Researcher: The target is a CYTH domain-containing protein from the Patescibacteria group, possibly just one domain of it: MKLHFKGQYQSNPRMLMRRCSYAEIRTREVSYARRLGGLEYPRFHAYVELTDDGFTVNLHLDQKRPSYGTHTAHSGEYEGELVESEGRRIKTVIEGMRLKK

The starting binder is a nanobody, numbered sequentially along its chain: QVQLQESGGGVVGPGGSLRLACAFSGRVTSSYDMAWFRQTPGEERDFVAAIFWSGGSVSYGDFVEGRFTITRDNAKNTVNLQMNFLKPEDTADYYCAAYDPDSEYDGDLYWGQGTQVTVSS

Co-folded model of the target and the binder:
Amino acid sequence: MKLHFKGQYQSNPRMLMRRCSYAEIRTREVSYARRLGGLEYPRFHAYVELTDDGFTVNLHLDQKRPSYGTHTAHSGEYEGELVESEGRRIKTVIEGMRLKK
Amino acid sequence: QVQLQESGGGVVGPGGSLRLACAFSGRVTSSYDMAWFRQTPGEERDFVAAIFWSGGSVSYGDFVEGRFTITRDNAKNTVNLQMNFLKPEDTADYYCAAYDPDSEYDGDLYWGQGTQVTVSS
Repeated sequence: MKLHFKGQYQSNPRMLMRRCSYAEIRTREVSYARRLGGLEYPRFHAYVELTDDGFTVNLHLDQKRPSYGTHTAHSGEYEGELVESEGRRIKTVIEGMRLKK
Repeated sequence: QVQLQESGGGVVGPGGSLRLACAFSGRVTSSYDMAWFRQTPGEERDFVAAIFWSGGSVSYGDFVEGRFTITRDNAKNTVNLQMNFLKPEDTADYYCAAYDPDSEYDGDLYWGQGTQVTVSS
């Protein structure tokens, strides 16, 4: 699920994701995660990309720890009610931090 | 047109409780997601709590630490924020906001006028 944020916000996308209760993950590529429950998995996982007029958040649900190798399993397969509800939560939080006149 | 009206702000001592209410009318329906934000002068607006119409799920900002509870009463067209164990750092203007989940274009929230909460030391 991809969320599009256009315009100017109170802080940079890294800080906006922290305001959404996401923890930064630093591997080859910076990403963000939020646990659904008390265990490490399942978790929401997000990639943030800058665009000409803002940024995007690409949201996925991780059901279990990735095996050694690539970090791309689960893409698209887990877009459903959980991911849609989380996307709406992220949208509400970040849009409340938009700079307004 | 959308109308949001906050109430319930005031002055309390540390450890005290307040119950904020947001009355909504107009285009704001039970299908809108509702939220509370807060802001102190010279600081950024911060997320407090949200309640979503789909499934009635809730979300809280990290600083809430289980002290606040958001609820929705669709029969009364209100969203309430029960605030317990208040601390001086909770002193702020509290704003109710509404978000149309079907909005595609600008992501604007509808905002109330705010209600002041002061936790005196």

Where do they meet?

Modeller: Mainly along a helical stretch of the target, from S85 to M97. The binder's CDR2 covers target R88 and R89, its CDR3 lies against K91, E95 and G96, and framework F37, F47 and W111 rest on V93 and G96. Nearby, binder E44 and D46 form salt bridges with target R19. All structures and outcomes here are computed predictions, untested by experiment.

Researcher: Judge the L109F mutant: does binding drop?

Modeller: No, it is predicted to hold steady. In CDR3, phenylalanine lies against target E95 and G96 just as leucine does, so the ring seems to add little. The starting design remains the baseline.

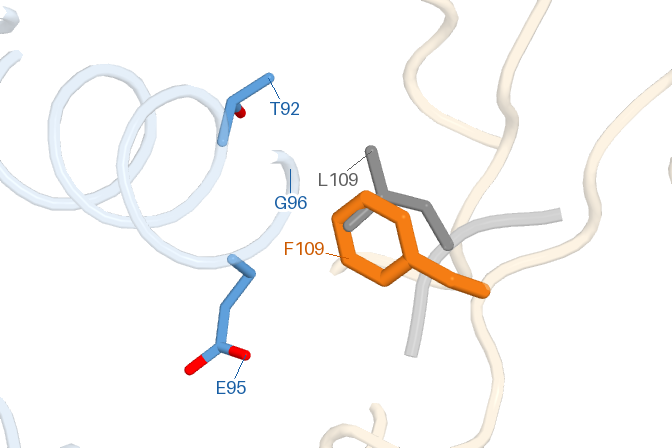
L109F beside target T92, E95 and G96, with the old side chain gray, the new one orange and target residues blue. The close-ups each come from a single predicted structure, whose polar contacts are dashed; the description keeps to bonds found in a majority of the models.

Researcher: Is the mutant with D33A and F52L a stronger binder?

Modeller: Yes, it is predicted to be stronger, and becomes the baseline. In CDR1, D33 grazes target R88 and T92, while alanine grazes only T92. In CDR2, F52 rests on target R89, while leucine rests on S85. Binder F37 gains packing on V93, and Y99 on R88 and T92, though binder D62 loses its hydrogen bond to S21 and L109 leaves G96. Smaller side chains may let the helix settle closer, but neither replacement can take the credit alone.

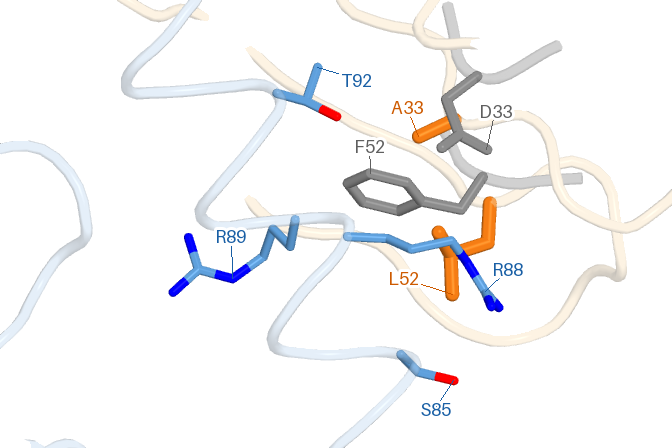
F52L and D33A with target S85, R88, R89 and T92.

Researcher: Could A33P, G107S and L109E together boost binding?

Modeller: No, they likely reduce it sharply, and the baseline stays. The mutant has no reliable pose. In the baseline, binder A33 brushes target T92, CDR3's G107 brushes K91, E95 and R98, and L109 leans on E95. Glutamate could repel E95, or proline could distort CDR1, but the causes can't be separated.

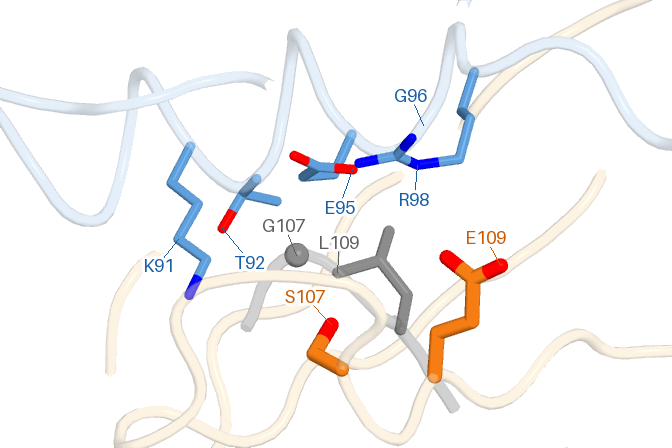
L109E and G107S with target K91, E95 and R98.

Researcher: What is your verdict on S59G, P101T and L109V: help, hindrance or neither?

Modeller: A major hindrance in the prediction, with no dependable pose, so they are dropped. Each alters an existing contact: CDR2's S59 with target R89, CDR3's P101 with R88, and L109 with E95. Glycine removes a side chain, threonine may loosen the loop and valine has less reach, so any could contribute.

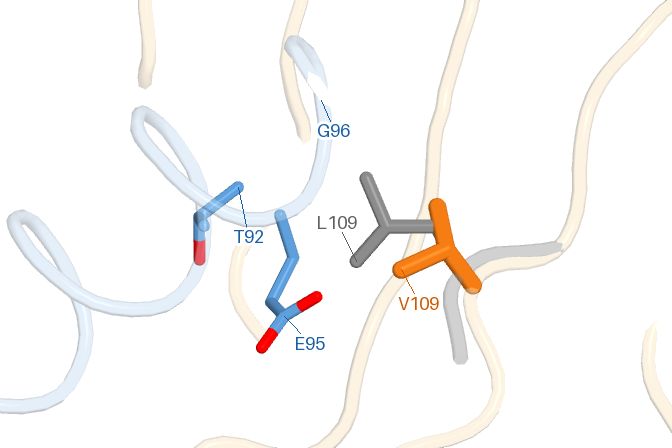
L109V laid onto the earlier design's pose, with target T92, E95 and G96.

Researcher: Explain briefly how S59T, Y99W and L109I change binding.

Modeller: They are predicted to erode it severely, and none is kept. No convincing pose emerges. Binder Y99, in CDR3, normally nestles against target R88, K91 and T92, where tryptophan may be too bulky. Threonine and isoleucine also branch near the backbone, which could disturb the fit against R89 and E95.

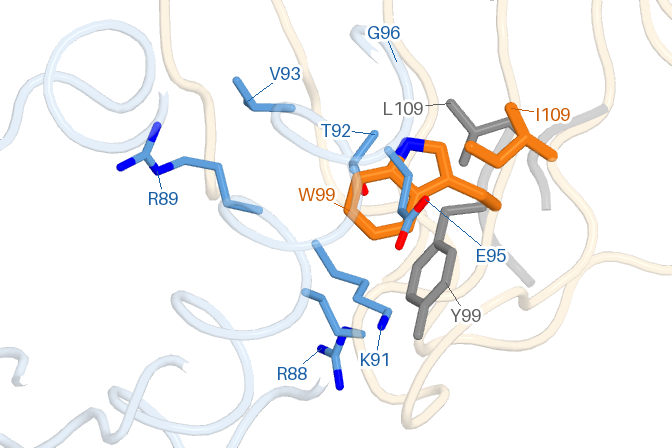
Y99W and L109I laid onto the earlier design's pose, with target R88, K91, T92 and E95.

Researcher: Rate G107Y with L109V as positive, negative or null for affinity.

Modeller: Strongly negative, most likely, so the baseline stands. The pose is again uncertain. Tyrosine adds a large ring where glycine only skims target K91, E95 and R98, and valine shortens the side chain lying on E95. L109V now appears in two poor mutants, which is suggestive without isolating it.

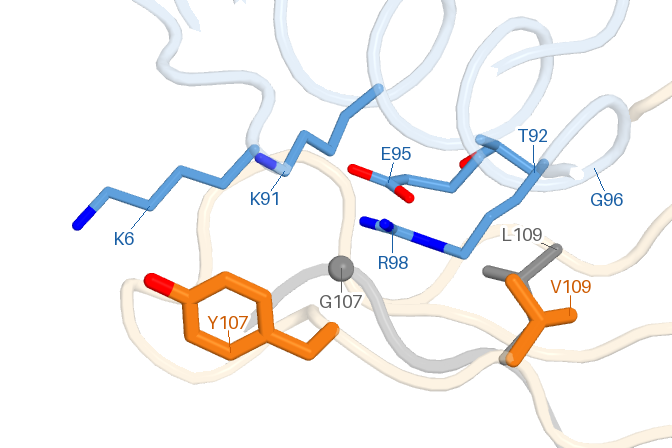
G107Y and L109V laid onto the earlier design's pose, with target K91, E95, G96 and R98.

Researcher: Judge S31W, L52S and G107H together: does binding drop?

Modeller: No, predicted binding holds steady, and the baseline is unchanged. The pose shifts. CDR1's residue 31 goes from grazing target R88 to a backbone hydrogen bond with it, and H107 settles against E95 and R98, while S52 only skims S85 and R89. Binder A33 and F47 gain packing, but the D46 salt bridge to R19 and S59's contact with R89 disappear. Gains and losses seem to cancel.

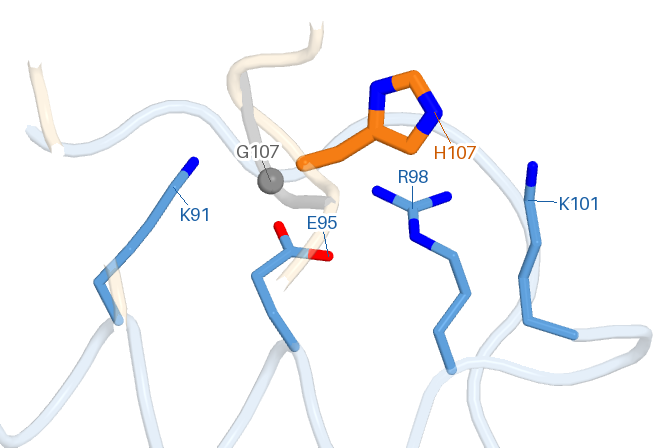
G107H with target K91, E95, R98 and K101.

Researcher: Is G107S alone a stronger binder?

Modeller: Yes, stronger by prediction, and it is the new baseline. Like glycine, serine only brushes target K91, E95 and R98, and binder D106 loses a salt bridge to K91, so contacts don't explain the gain. Serine may steady the loop. The earlier triple mutant's trouble now points toward A33P or L109E.

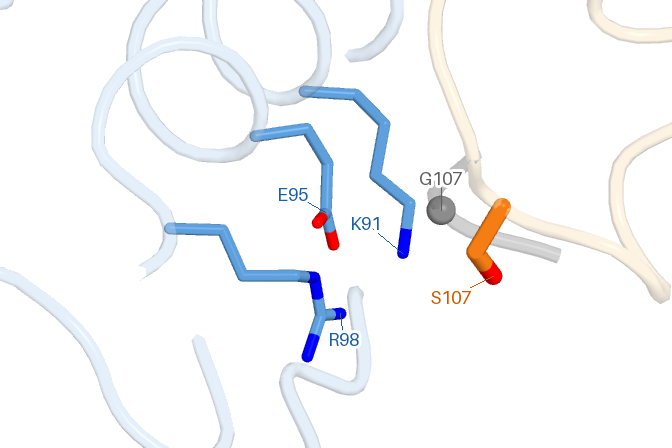
G107S with target K91, E95 and R98.

Researcher: Could S103D boost binding?

Modeller: No, it likely reduces binding, so serine stays. Neither residue at this CDR3 position keeps a contact with the target, leaving the cause unclear. An extra negative charge might unsettle an already acidic loop.

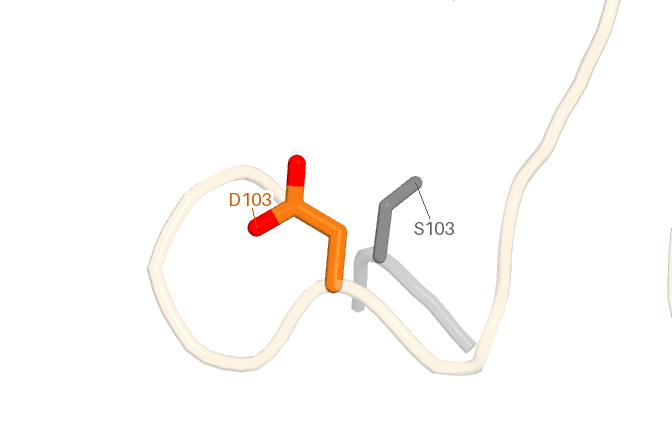
S103D, with no target residue close enough to be drawn.

Researcher: And your verdict on V58E with S59Y?

Modeller: Neither help nor hindrance in the prediction, and they aren't kept. CDR2's position 58 has no lasting target contact either way. In this baseline, binder S59 both touches and hydrogen-bonds to target R89. Tyrosine keeps only the packing, though a ring against arginine might make up for the lost bond.

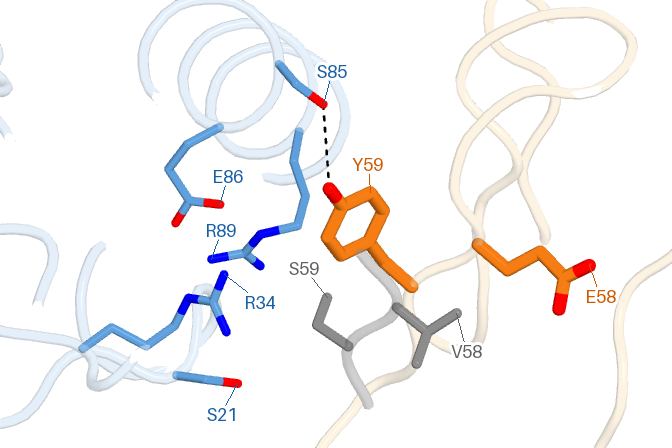
S59Y and V58E with target R34, S85, E86 and R89.

Researcher: How do L52N and D108T change binding?

Modeller: They erode predicted binding badly, and both are discarded. Binder L52 now lies against target S85 and R89, and asparagine trades that packing for a hydrogen bond to S85. This may be a poor exchange, though CDR3's position 108, without steady target contact before or after, could matter through loop shape.

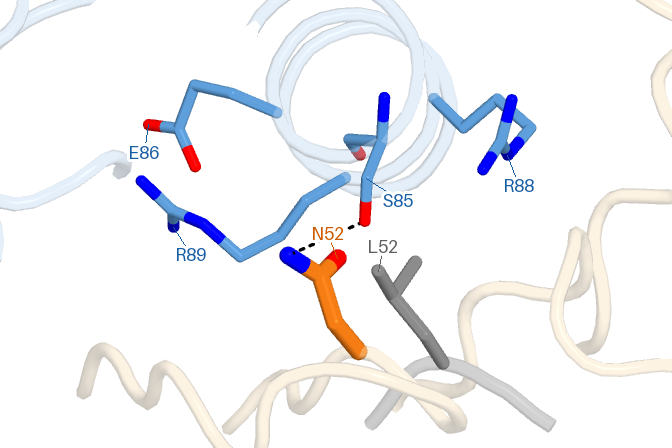
L52N with target S85, E86, R88 and R89.

Researcher: Rate S54R, S57I and L109M for affinity.

Modeller: Positive, most likely, and all three enter the baseline. In CDR2, position 54 stays clear of the target, while 57 goes from skimming target R34, E86 and R89 to skimming S85. M109 covers both E95 and G96, where leucine reaches only E95. Flexible methionine plausibly suits the surface left open by glycine's missing side chain, but its share isn't isolated.

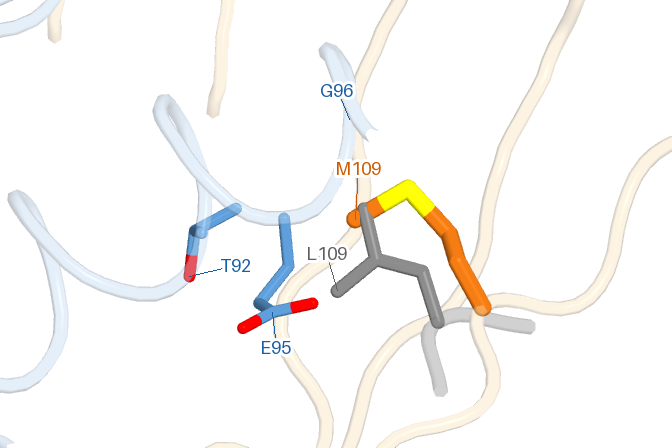
L109M with target T92, E95 and G96.

Researcher: Judge S59R: does binding drop?

Modeller: Yes, it is predicted to drop steeply, so S59 stays. No trustworthy pose remains. Serine packs against target R89 and hydrogen-bonds to it, whereas arginine would bring a long, positively charged side chain up to another. Repulsion is a reasonable inference.

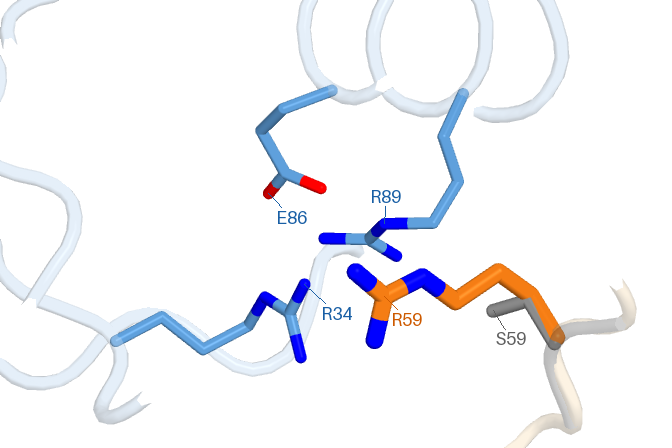
S59R laid onto the earlier design's pose, with target R34, E86 and R89.

Researcher: Is the W53G mutant a stronger binder?

Modeller: Yes, it is expected to be stronger, and becomes the baseline. This CDR2 tryptophan rests on target R88 in the starting design, but by now has no steady contact, and neither does glycine. Binder F37 gains packing on V93 while P101 loses it on K91. The benefit seems indirect, perhaps from a freer CDR2.

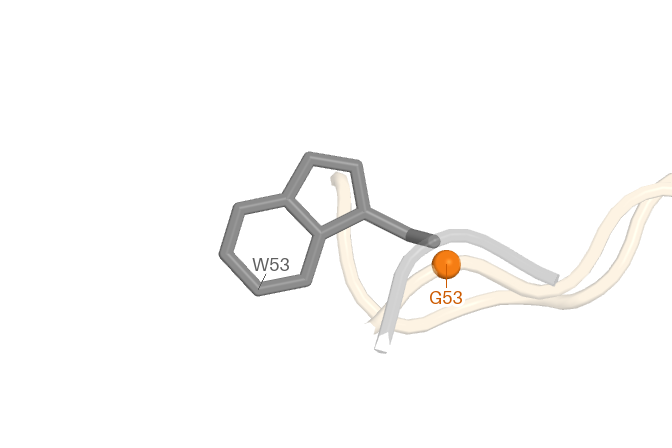
W53G, with no target residue near enough to be drawn.

Researcher: Could S107P boost binding?

Modeller: No, binding likely stays level, and serine is retained. Binder S107 now rests on target E95, while proline makes no lasting contact. That contact seems dispensable, which fits the idea that this position acts through loop shape.

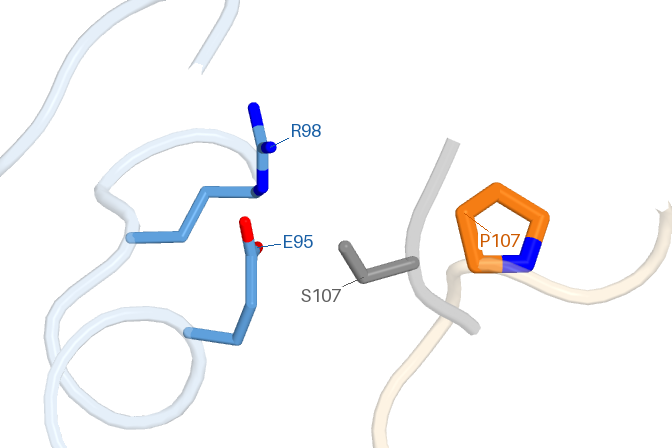
S107P with target E95 and R98.

Researcher: Are L52Q and M109S a help, a hindrance or neither?

Modeller: A large predicted hindrance, so the baseline stays. Binder L52 lies on target R88 and R89; glutamine keeps R88 and hydrogen-bonds to T92. Serine at 109 loses both E95 and G96. Binder S103 and D106 gain polar links to K91 and R98, but A33 leaves T92, Y99 leaves K91 and S59 loses its hydrogen bond to R89. The new polar contacts apparently can't repay these losses.

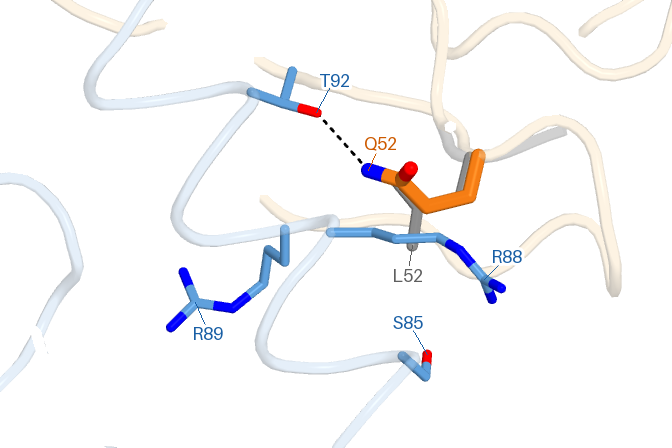
L52Q with target S85, R88, R89 and T92.

Researcher: Explain what L52R, I57V and S59Y do to binding.

Modeller: They greatly erode it in the prediction, and aren't carried forward. Arginine at 52 replaces leucine's packing with a like charge near target R88. V57 loses a faint touch on S85, and Y59 packs against R89 without serine's hydrogen bond. Binder E44 gains a salt bridge to R19, but A33 and F37 lose T92 and V93. Since S59Y is tolerated alongside V58E, repulsion at 52 is the leading suspect.

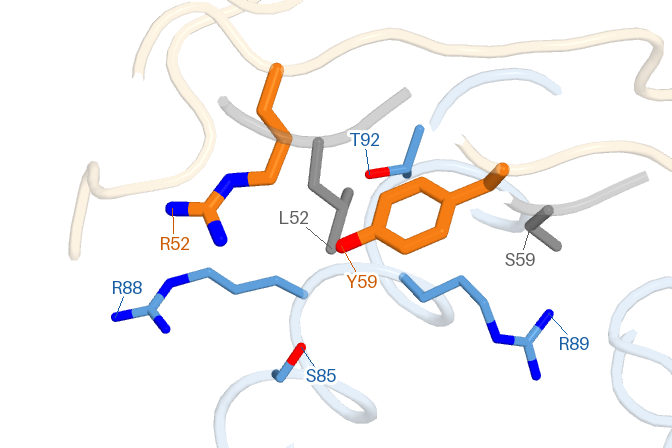
L52R and S59Y with target S85, R88, R89 and T92.

Researcher: Rate S59N for affinity.

Modeller: Negative, most likely, so serine stays. Asparagine still touches target R89 but loses the hydrogen bond. It may lack both serine's bonding geometry and the broad face with which tyrosine could compensate.

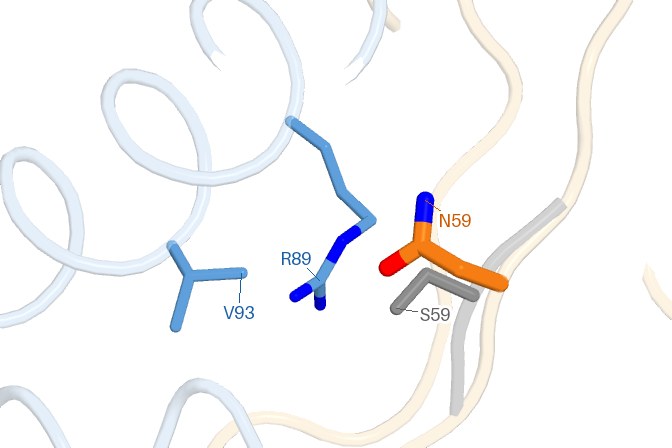
S59N with target R89 and V93.

Researcher: Which design is best overall?

Modeller: The one carrying D33A, F52L, W53G, S54R, S57I, G107S and L109M. It is predicted to bind far better than the start, with a confidently modelled interface: QVQLQESGGGVVGPGGSLRLACAFSGRVTSSYAMAWFRQTPGEERDFVAAILGRGGIVSYGDFVEGRFTITRDNAKNTVNLQMNFLKPEDTADYYCAAYDPDSEYDSDMYWGQGTQVTVSS

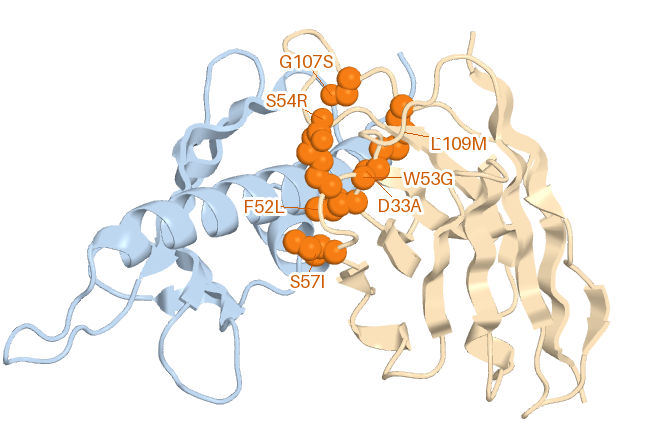
The final complex, with the target pale blue, the binder pale orange and side chains that differ from the start as orange spheres.

Researcher: What does this target want from a binder?

Modeller: The predictions favor close packing along its helix, edged with polar contacts. Binder framework aromatics F37, F47 and W111 cover the patch of target V93, G96 and M97, while Y99 lies across K91, T92 and E95. Binder D46 and D102 pair with target R19 and R88, R45 hydrogen-bonds to Q10 and G96, and D62 to S21. These positions are mostly unvaried, so their importance is inferred from the structure.

Among the varied binder positions, the predictions favor alanine at 33 against target T92, leucine at 52 against R88 and R89, and serine at 59 bonding to R89. They also favor a roomy hydrophobic residue at 109 over E95 and G96, with glycine at 53 and serine or proline at 107.

They argue against positive charges facing target R88 or R89, asparagine at binder 59 and aspartate at 103. More tentatively, since these replacements come only in groups, avoid polar residues at 52, where only serine is tolerated in a shifted pose, and valine, isoleucine or polar residues at 109.